# Designing a minibinder against peptidoglycan-associated lipoprotein Pal

The target, bacterial Pal: MVYFAYDKSIITTAFGEVIQKNYEWITENPDVQIQLEGHCDERGTNEYNLALGERRAKAVFDYLISLGASPSQFSLVSFGEERPADQGSNEVAWRKNRRVEFTRL

The starting design: SREEIKKLKKDVLKILKSLMKEIMENGSLAEETDDKEEAKKYYSRAEELMDIFSAFAELYFKLYEMLQ

The predicted pose of the binder on its target:
């Protein structure tokens, strides 16, 4: 999973290694379809968080493309705040929710 | 020709790699700086670069499809 700061969708060098490791597996498995799922914590409107999740998924996708990944292997989706990894209303939970997941289809 | 398309795709990918490096550098600087105005400048630069990235990525996708 790739994690994000509050209200941000920018990939930093700190998460580049996570994406690179997933890229290596993805190139070894070219017939696998991958869904990039954007997620947010609960703060903000549903509409705002749907858009933020889209930007997060796109940021991870863009990094994968820059590594040479095949565009046809990926689908991008945003769940906004609707699929929390942790349902708590605190910073520990919110940090877990601000993420992009790699899901096999 | 197919060889010209392959060469252009390779060249566009190099541009995408360079743009992504700059995006991530600006993102990291924005996260590291304490000055709110400097952080805004780094975030704005990263966003500009992401727009440029998207334009070249669209070309890359077209070339990718042509080789399929």
């Amino acid at each position: 999973m790739v994690y994000f700061a509050y209200d941000k969708s920018i990939i930093t060098t700190a998460f580049g290694e996570v994406i690179q490791k997933n890229y290596e597996w993805i190139t070894e498995n070219p017939d696998v379809q991958i869904q990039l799922e954007g997620h947010c914590d609960e703060r903000g409107t549903n509409e705002y968080n749907l858009a933020l999740g889209e930007r997060r998924a796109k940021a991870v996708f863009d990094y994968l493309i820059s590594l040479g990944a095949s565009p046809s292997q990926f689908s991008l989706v945003s769940f906004g705040e609707e699929r929390p990894a942790d349902q708590g209303s605190n910073e520990v939970a919110w940090r877990k929710n601000r993420r992009v997941e790699f899901t096999r289809l | 020709s197919r060889e010209e398309i392959k060469k252009l795709k390779k060249d566009v990918l190099k541009i995408l790699k360079s743009l992504m490096k700059e995006i991530m550098e600006n993102g990291s600087l924005a996260e590291e700086t304490d000055d709110k105005e400097e952080a805004k400048k780094y975030y704005s630069r990263a966003e500009e670069l992401m727009d440029i990235f998207s334009a070249f990525a669209e070309l890359y996708f077209k070339l990718y499809e042509m080789l399929q």

Every structure and outcome here is an in silico prediction, not a measurement.

## The edges of Pal's helical face

What happens when Phe61Lys puts a charge on the binder's second helix, where the phenylalanine rests against Pal's own Phe61, Ile65 and Pro71? The modelled interaction gets weaker. The lysine only grazes Pro71, probably because a flexible, charged side chain makes a poor cover for this nonpolar patch. The starting design remains the incumbent, the best design so far and the basis for the next candidate.

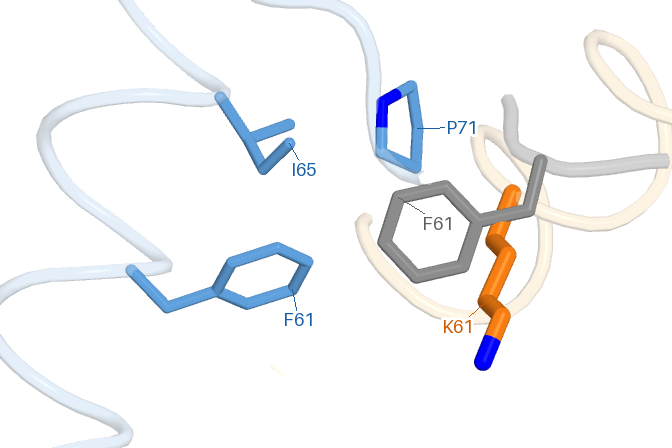
Phe61Lys beside Pal's Phe61, Ile65 and Pro71, with the old side chain in gray, the new one in orange and target residues in blue. Throughout, dashed lines are the polar contacts of just the one model drawn; the text goes by what most predictions agree on, which may be fewer bonds.

How does the first helix respond to Lys17Val with Met24Glu? The lysine hydrogen-bonds to the backbone of Pal's Ser66, and the methionine lies across Pal's Ile11, Thr12, Thr13 and Tyr63. The pair brings a predicted loss. Valine cannot make that hydrogen bond and hardly reaches Ser66, while glutamate gains a bond to Tyr63 but lets go of Ile11. Either replacement could be responsible.

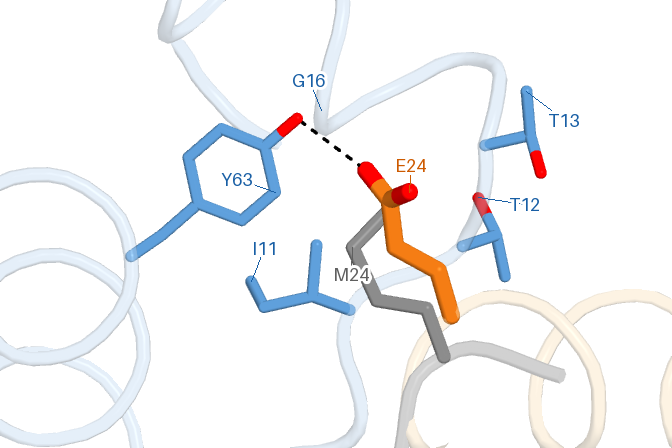
Met24Glu with Pal's Ile11, Thr12, Thr13, Gly16 and Tyr63.

The binder's Tyr60 leans on Pal's Ile65, so what does Tyr60Gln do? It is predicted to be very damaging. Glutamine finds no lasting contact, the binder's Tyr64 loses Pal's Ser70 and Pro71, and Lys17 touches Ser66 without its hydrogen bond. The broad aromatic ring seems to seat this end of the binder in a way that a slim polar chain cannot.

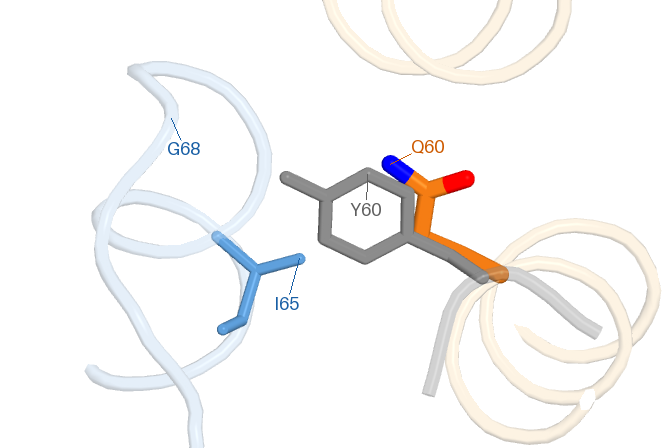
Tyr60Gln near Pal's Ile65 and Gly68.

## Around Pal's Tyr63 and Pro71

What comes of combining Met20Gln and Met24Phe? The binder's Met20 touches Pal's Asp62, Tyr63 and Ser66, while Met24 spans Ile11 through Thr13 and Tyr63. The result is a large predicted loss. This candidate cannot be placed on Pal with any certainty, so there are no new contacts to interpret. Added polarity at 20 or a rigid ring at 24 might disturb the fit around Tyr63, but their effects cannot be separated.

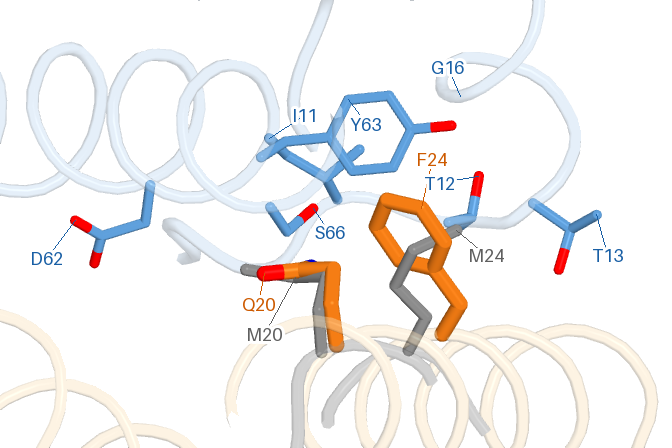
Met20Gln and Met24Phe with Pal's Ile11, Thr12, Thr13, Gly16, Asp62, Tyr63 and Ser66.

And if Met20Ala, at that same site, is paired with Tyr64Trp, replacing a tyrosine that hydrogen-bonds to Pal's Ser70 and touches Pro71? The modelled interaction gets stronger, and both replacements enter the incumbent. Alanine keeps only Tyr63, while tryptophan gives up the hydrogen bond and covers Pro71 and Ser72.

Elsewhere, the binder's Glu47 forms a salt bridge with Pal's Lys8, Ile23 reaches Ile11, and Met50 reaches Ala59. The binder's Leu13 leaves Gly68, and its Phe61 leaves Pal's Phe61 and Ile65. A smaller central residue and a wider ring at the end may let the helices settle differently, though neither replacement can be credited alone.

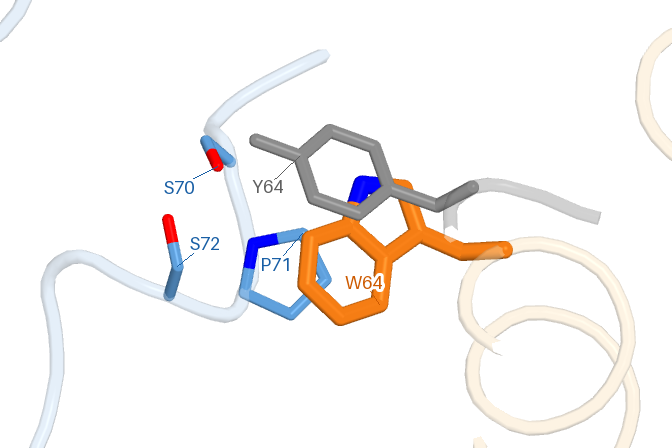
Tyr64Trp beside Pal's Ser70, Pro71 and Ser72.

## Pal's Lys8 to Ile11 loop and the binder residues nearby

What follows from Tyr43Asn, where the binder's ring lies against Pal's Lys8 and Ile10? The modelled interaction gets much weaker. Asparagine only brushes those residues. Although the binder's Glu47 picks up Ile10, Met50 loses it, and Met24 and Ser28 lose contacts with Pal's Thr13. The short amide probably offers too little surface to hold the loop.

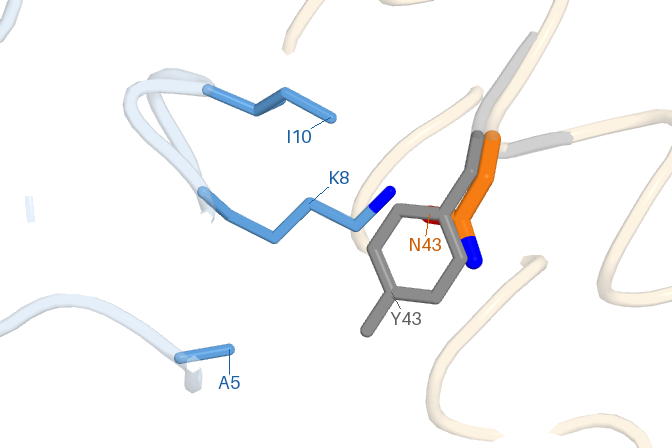
Tyr43Asn with Pal's Ala5, Lys8 and Ile10.

Would a hydrophobic replacement, Tyr43Ile, fare differently against Lys8 and Ile10? This too gives a large predicted loss. Isoleucine keeps Lys8 but misses Ile10, and the binder's Ile23 parts from Pal's Ile11. Taken together, the two candidates suggest that the tyrosine's reach and flat shape matter, and that hydrophobicity alone is insufficient.

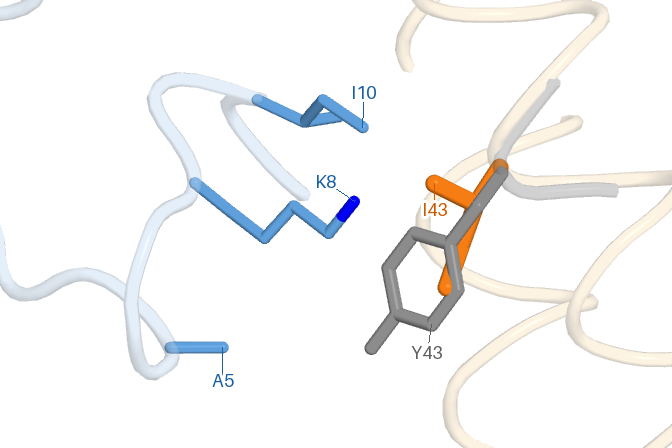
Tyr43Ile with Pal's Ala5, Lys8 and Ile10.

The binder's Glu47 makes a salt bridge with Pal's Lys8, and Ser54 hydrogen-bonds to Pal's Lys58. What is the effect of Glu47Asp together with Ser54Ile? The combination is predicted to be severely damaging, and no reliable bound arrangement emerges. Aspartate keeps the charge but shortens its reach, while isoleucine swaps a hydroxyl for nonpolar bulk. Either could plausibly upset a pairing with lysine.

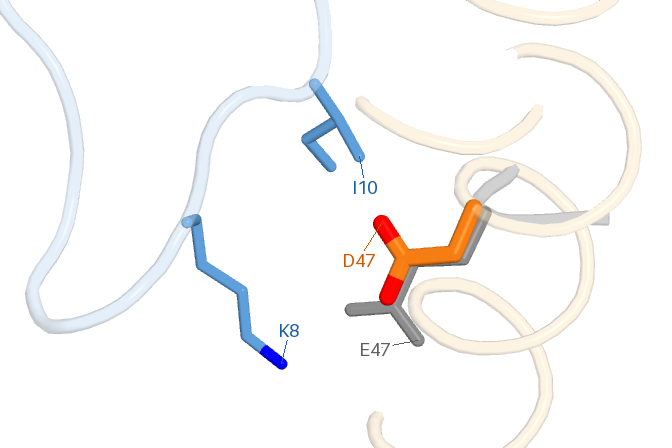
Glu47Asp, overlaid on the incumbent's pose, with Pal's Lys8 and Ile10.

What about Asp34Gly, at a position in the binder's own loop that has no persistent contact with Pal? The replacement is predicted to be tolerated, with essentially no change, and the incumbent keeps its aspartate. Glycine makes no lasting contact either, as one might expect this far from the target.

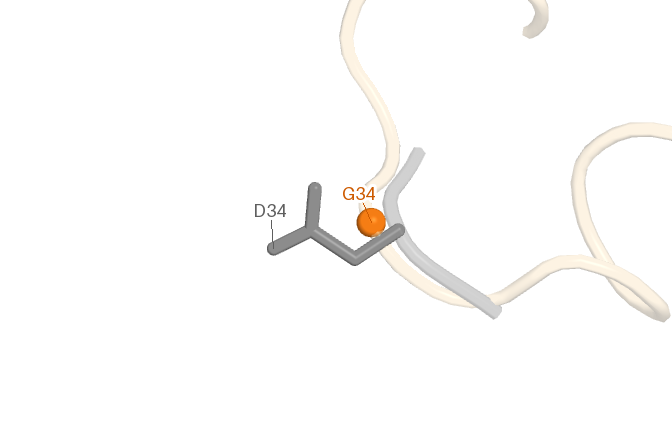
Asp34Gly, with no target residue close enough to be drawn.

How does Met50Ala fare, given that the methionine reaches Pal's Ile10, Ile11 and Ala59? The modelled interaction weakens. Alanine holds none of these, and other binder residues slip from the loop: Ile23 from Ile11, Tyr43 from Ile10 and Glu47 from Lys8. Leu13 regains Pal's Gly68 at the far end. The long nonpolar chain apparently fills a space that helps its neighbours stay engaged.

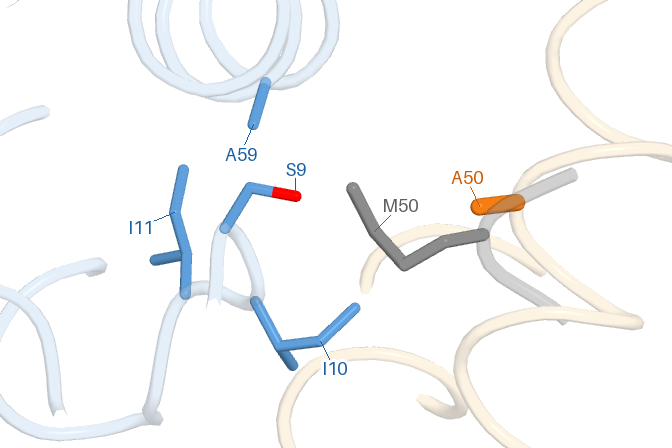
Met50Ala among Pal's Ser9, Ile10, Ile11 and Ala59.

## Across from Pal's Asp62 and Ser66

The binder's Phe53 sits against Pal's Asp62, Tyr63 and Ser66. What does Phe53His make of this setting? It yields a predicted gain and joins the incumbent. Histidine stays against Asp62 and hydrogen-bonds to Ser66, which also gains a bond from the backbone of the binder's Leu16. Among the other binder residues, Glu47 adds Ile10, Met50 trades Ala59 for Ser9, Ile23 loses Ile11, and Glu58 no longer nestles against Lys58. A compact ring that can hydrogen-bond probably suits these polar neighbours better than a purely hydrocarbon one.

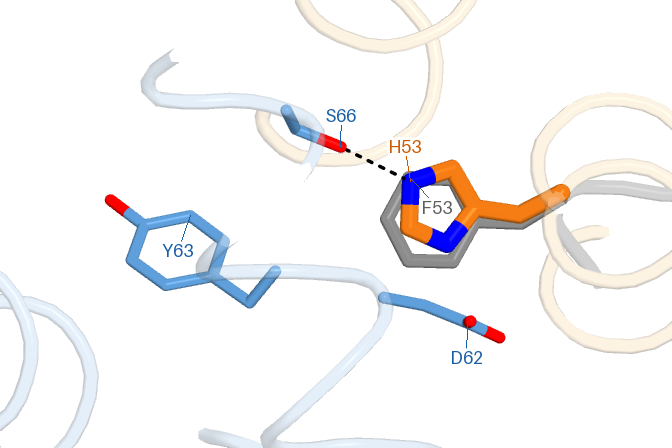
Phe53His facing Pal's Asp62, Tyr63 and Ser66.

Where do Glu31Asn and Ala57Thr lead, when the glutamate touches Pal's Thr12 and the alanine touches Asp62? Together they produce a predicted loss. Asparagine all but withdraws from Thr12, while threonine keeps Asp62 and adds Ile65. The binder's Glu47 loses Ile10, and its Glu58 loses a salt bridge to Pal's Lys58. The cost could come from the shorter chain at 31 or from threonine's branching, which helices tend to disfavor.

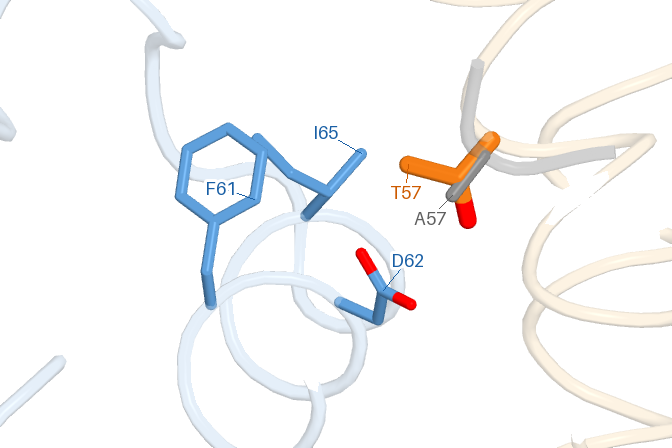
Ala57Thr beside Pal's Phe61, Asp62 and Ile65.

With the binder's His53 touching Pal's Asp62 and hydrogen-bonding to Ser66, what does the positive charge of His53Lys bring? The predicted loss is large. Lysine forms no salt bridge and only skims Asp62, Tyr63 and Ser66. The binder's Leu16 loses Ser66 altogether, and Lys17 touches it without a hydrogen bond. This site seems to need the shape of a ring, which both phenylalanine and histidine supply, more than an opposite charge.

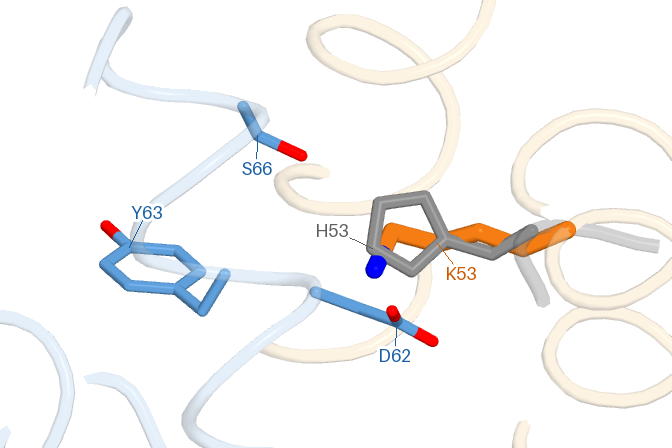
His53Lys facing Pal's Asp62, Tyr63 and Ser66.

What happens with Met50Tyr, now that the methionine lies on Pal's Ser9 and Ile10? The modelled interaction gets weaker. Tyrosine turns to Ala59 and Asp62, hydrogen-bonding to the latter, and leaves the loop behind. The binder's Tyr43 loses Ile10, and both Leu16 and Lys17 lose their bonds to Ser66, though Lys17 still touches it. Since alanine also abandons the loop, methionine's combination of length and flexibility may be what serves this position.

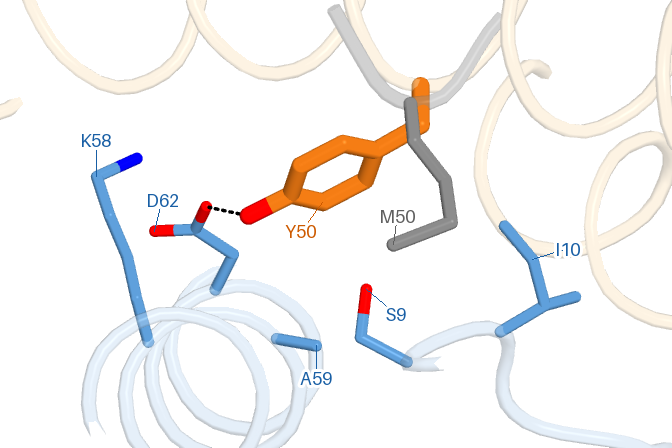
Met50Tyr with Pal's Ser9, Ile10, Lys58, Ala59 and Asp62.

## Along the binder's second helix

In the incumbent, the binder's Phe61 touches only Pal's Pro71. How does Phe61Ile compare? It is predicted to be advantageous and is carried forward. Isoleucine keeps Pro71 and restores contact with Pal's Phe61. Set beside the earlier lysine, this suggests that the patch favors a nonpolar partner, and that a compact one fits the present pose better than a ring.

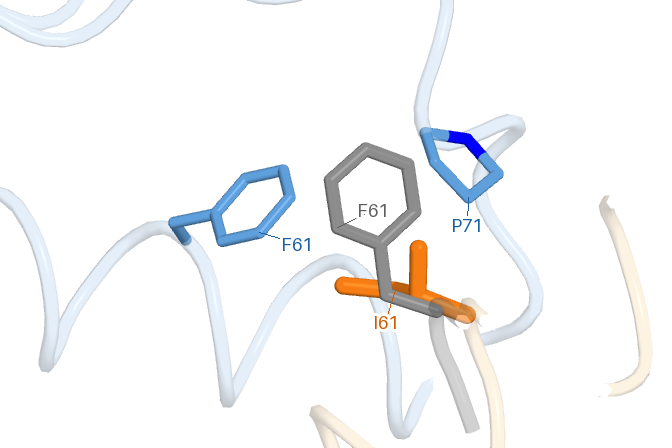
Phe61Ile between Pal's Phe61 and Pro71.

The binder's Ala57 rests on Pal's Asp62, so what is the outcome of Ala57Lys? The modelled interaction stays about the same, and alanine is retained. Lysine touches Asp62 and Ile65 and forms a salt bridge with Asp62, but it also approaches Pal's positively charged Lys58, while the binder's Met50 loses Ser9. Attraction and repulsion may roughly cancel. The position evidently has room for a long chain, so size alone is unlikely to explain the loss in the threonine candidate.

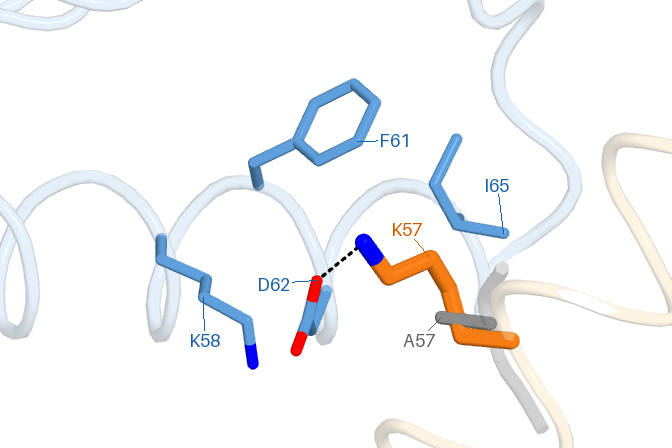
Ala57Lys among Pal's Lys58, Phe61, Asp62 and Ile65.

What does Ala46Leu do where the binder's alanine meets Pal's Ile10? It is predicted to be highly damaging. Leucine still touches Ile10, but the binder's Glu47 loses both Ile10 and its salt bridge with Lys8, and the more distant Lys17 loses its bond to Ser66. The extra bulk probably wedges the helix away from the loop.

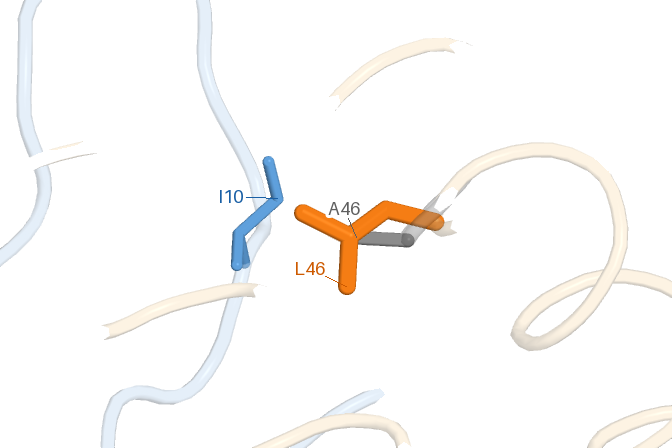
Ala46Leu against Pal's Ile10.

## What Pal wants from a binder

The best design carries Met20Ala, Phe53His, Phe61Ile and Tyr64Trp. It shows a large predicted gain over the start, and its interface is modelled with confidence.

Its sequence: SREEIKKLKKDVLKILKSLAKEIMENGSLAEETDDKEEAKKYYSRAEELMDIHSAFAELYIKLWEMLQ

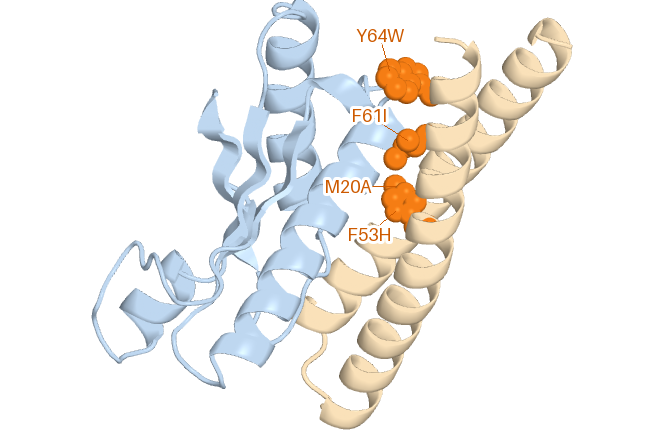
The final complex, with Pal in pale blue, the binder in pale orange and the side chains that differ from the start as orange spheres.

At Pal's Lys8 to Ile11 loop, the predictions favor a close fit from the binder's second helix: an aromatic ring at 43, a small residue at 46 and a flexible nonpolar chain at 50. They also support keeping Glu47 and Ser54 opposite Pal's Lys8 and Lys58, although these were only replaced together.

Around Pal's Asp62 and Ser66, they favor a hydrogen-bonding ring at binder position 53, with Leu16 and Lys17 also bonding to Ser66. The first helix further contributes Ala20 and Met24 against Pal's Tyr63 and Ser28 at Thr13, none of them tested alone. Over Pal's Phe61, Ile65 and Pro71, the preference is for nonpolar cover from the binder's Tyr60, Ile61 and Trp64, the tryptophan having arrived together with Ala20.

The predictions argue against shrinking the binder's Tyr43, Met50 or Tyr60, adding bulk at 46, placing tyrosine at 50, or putting lysine at 53 or 61. A new hydrogen bond or salt bridge is no guarantee of a predicted gain, so each is best weighed against the contacts it displaces.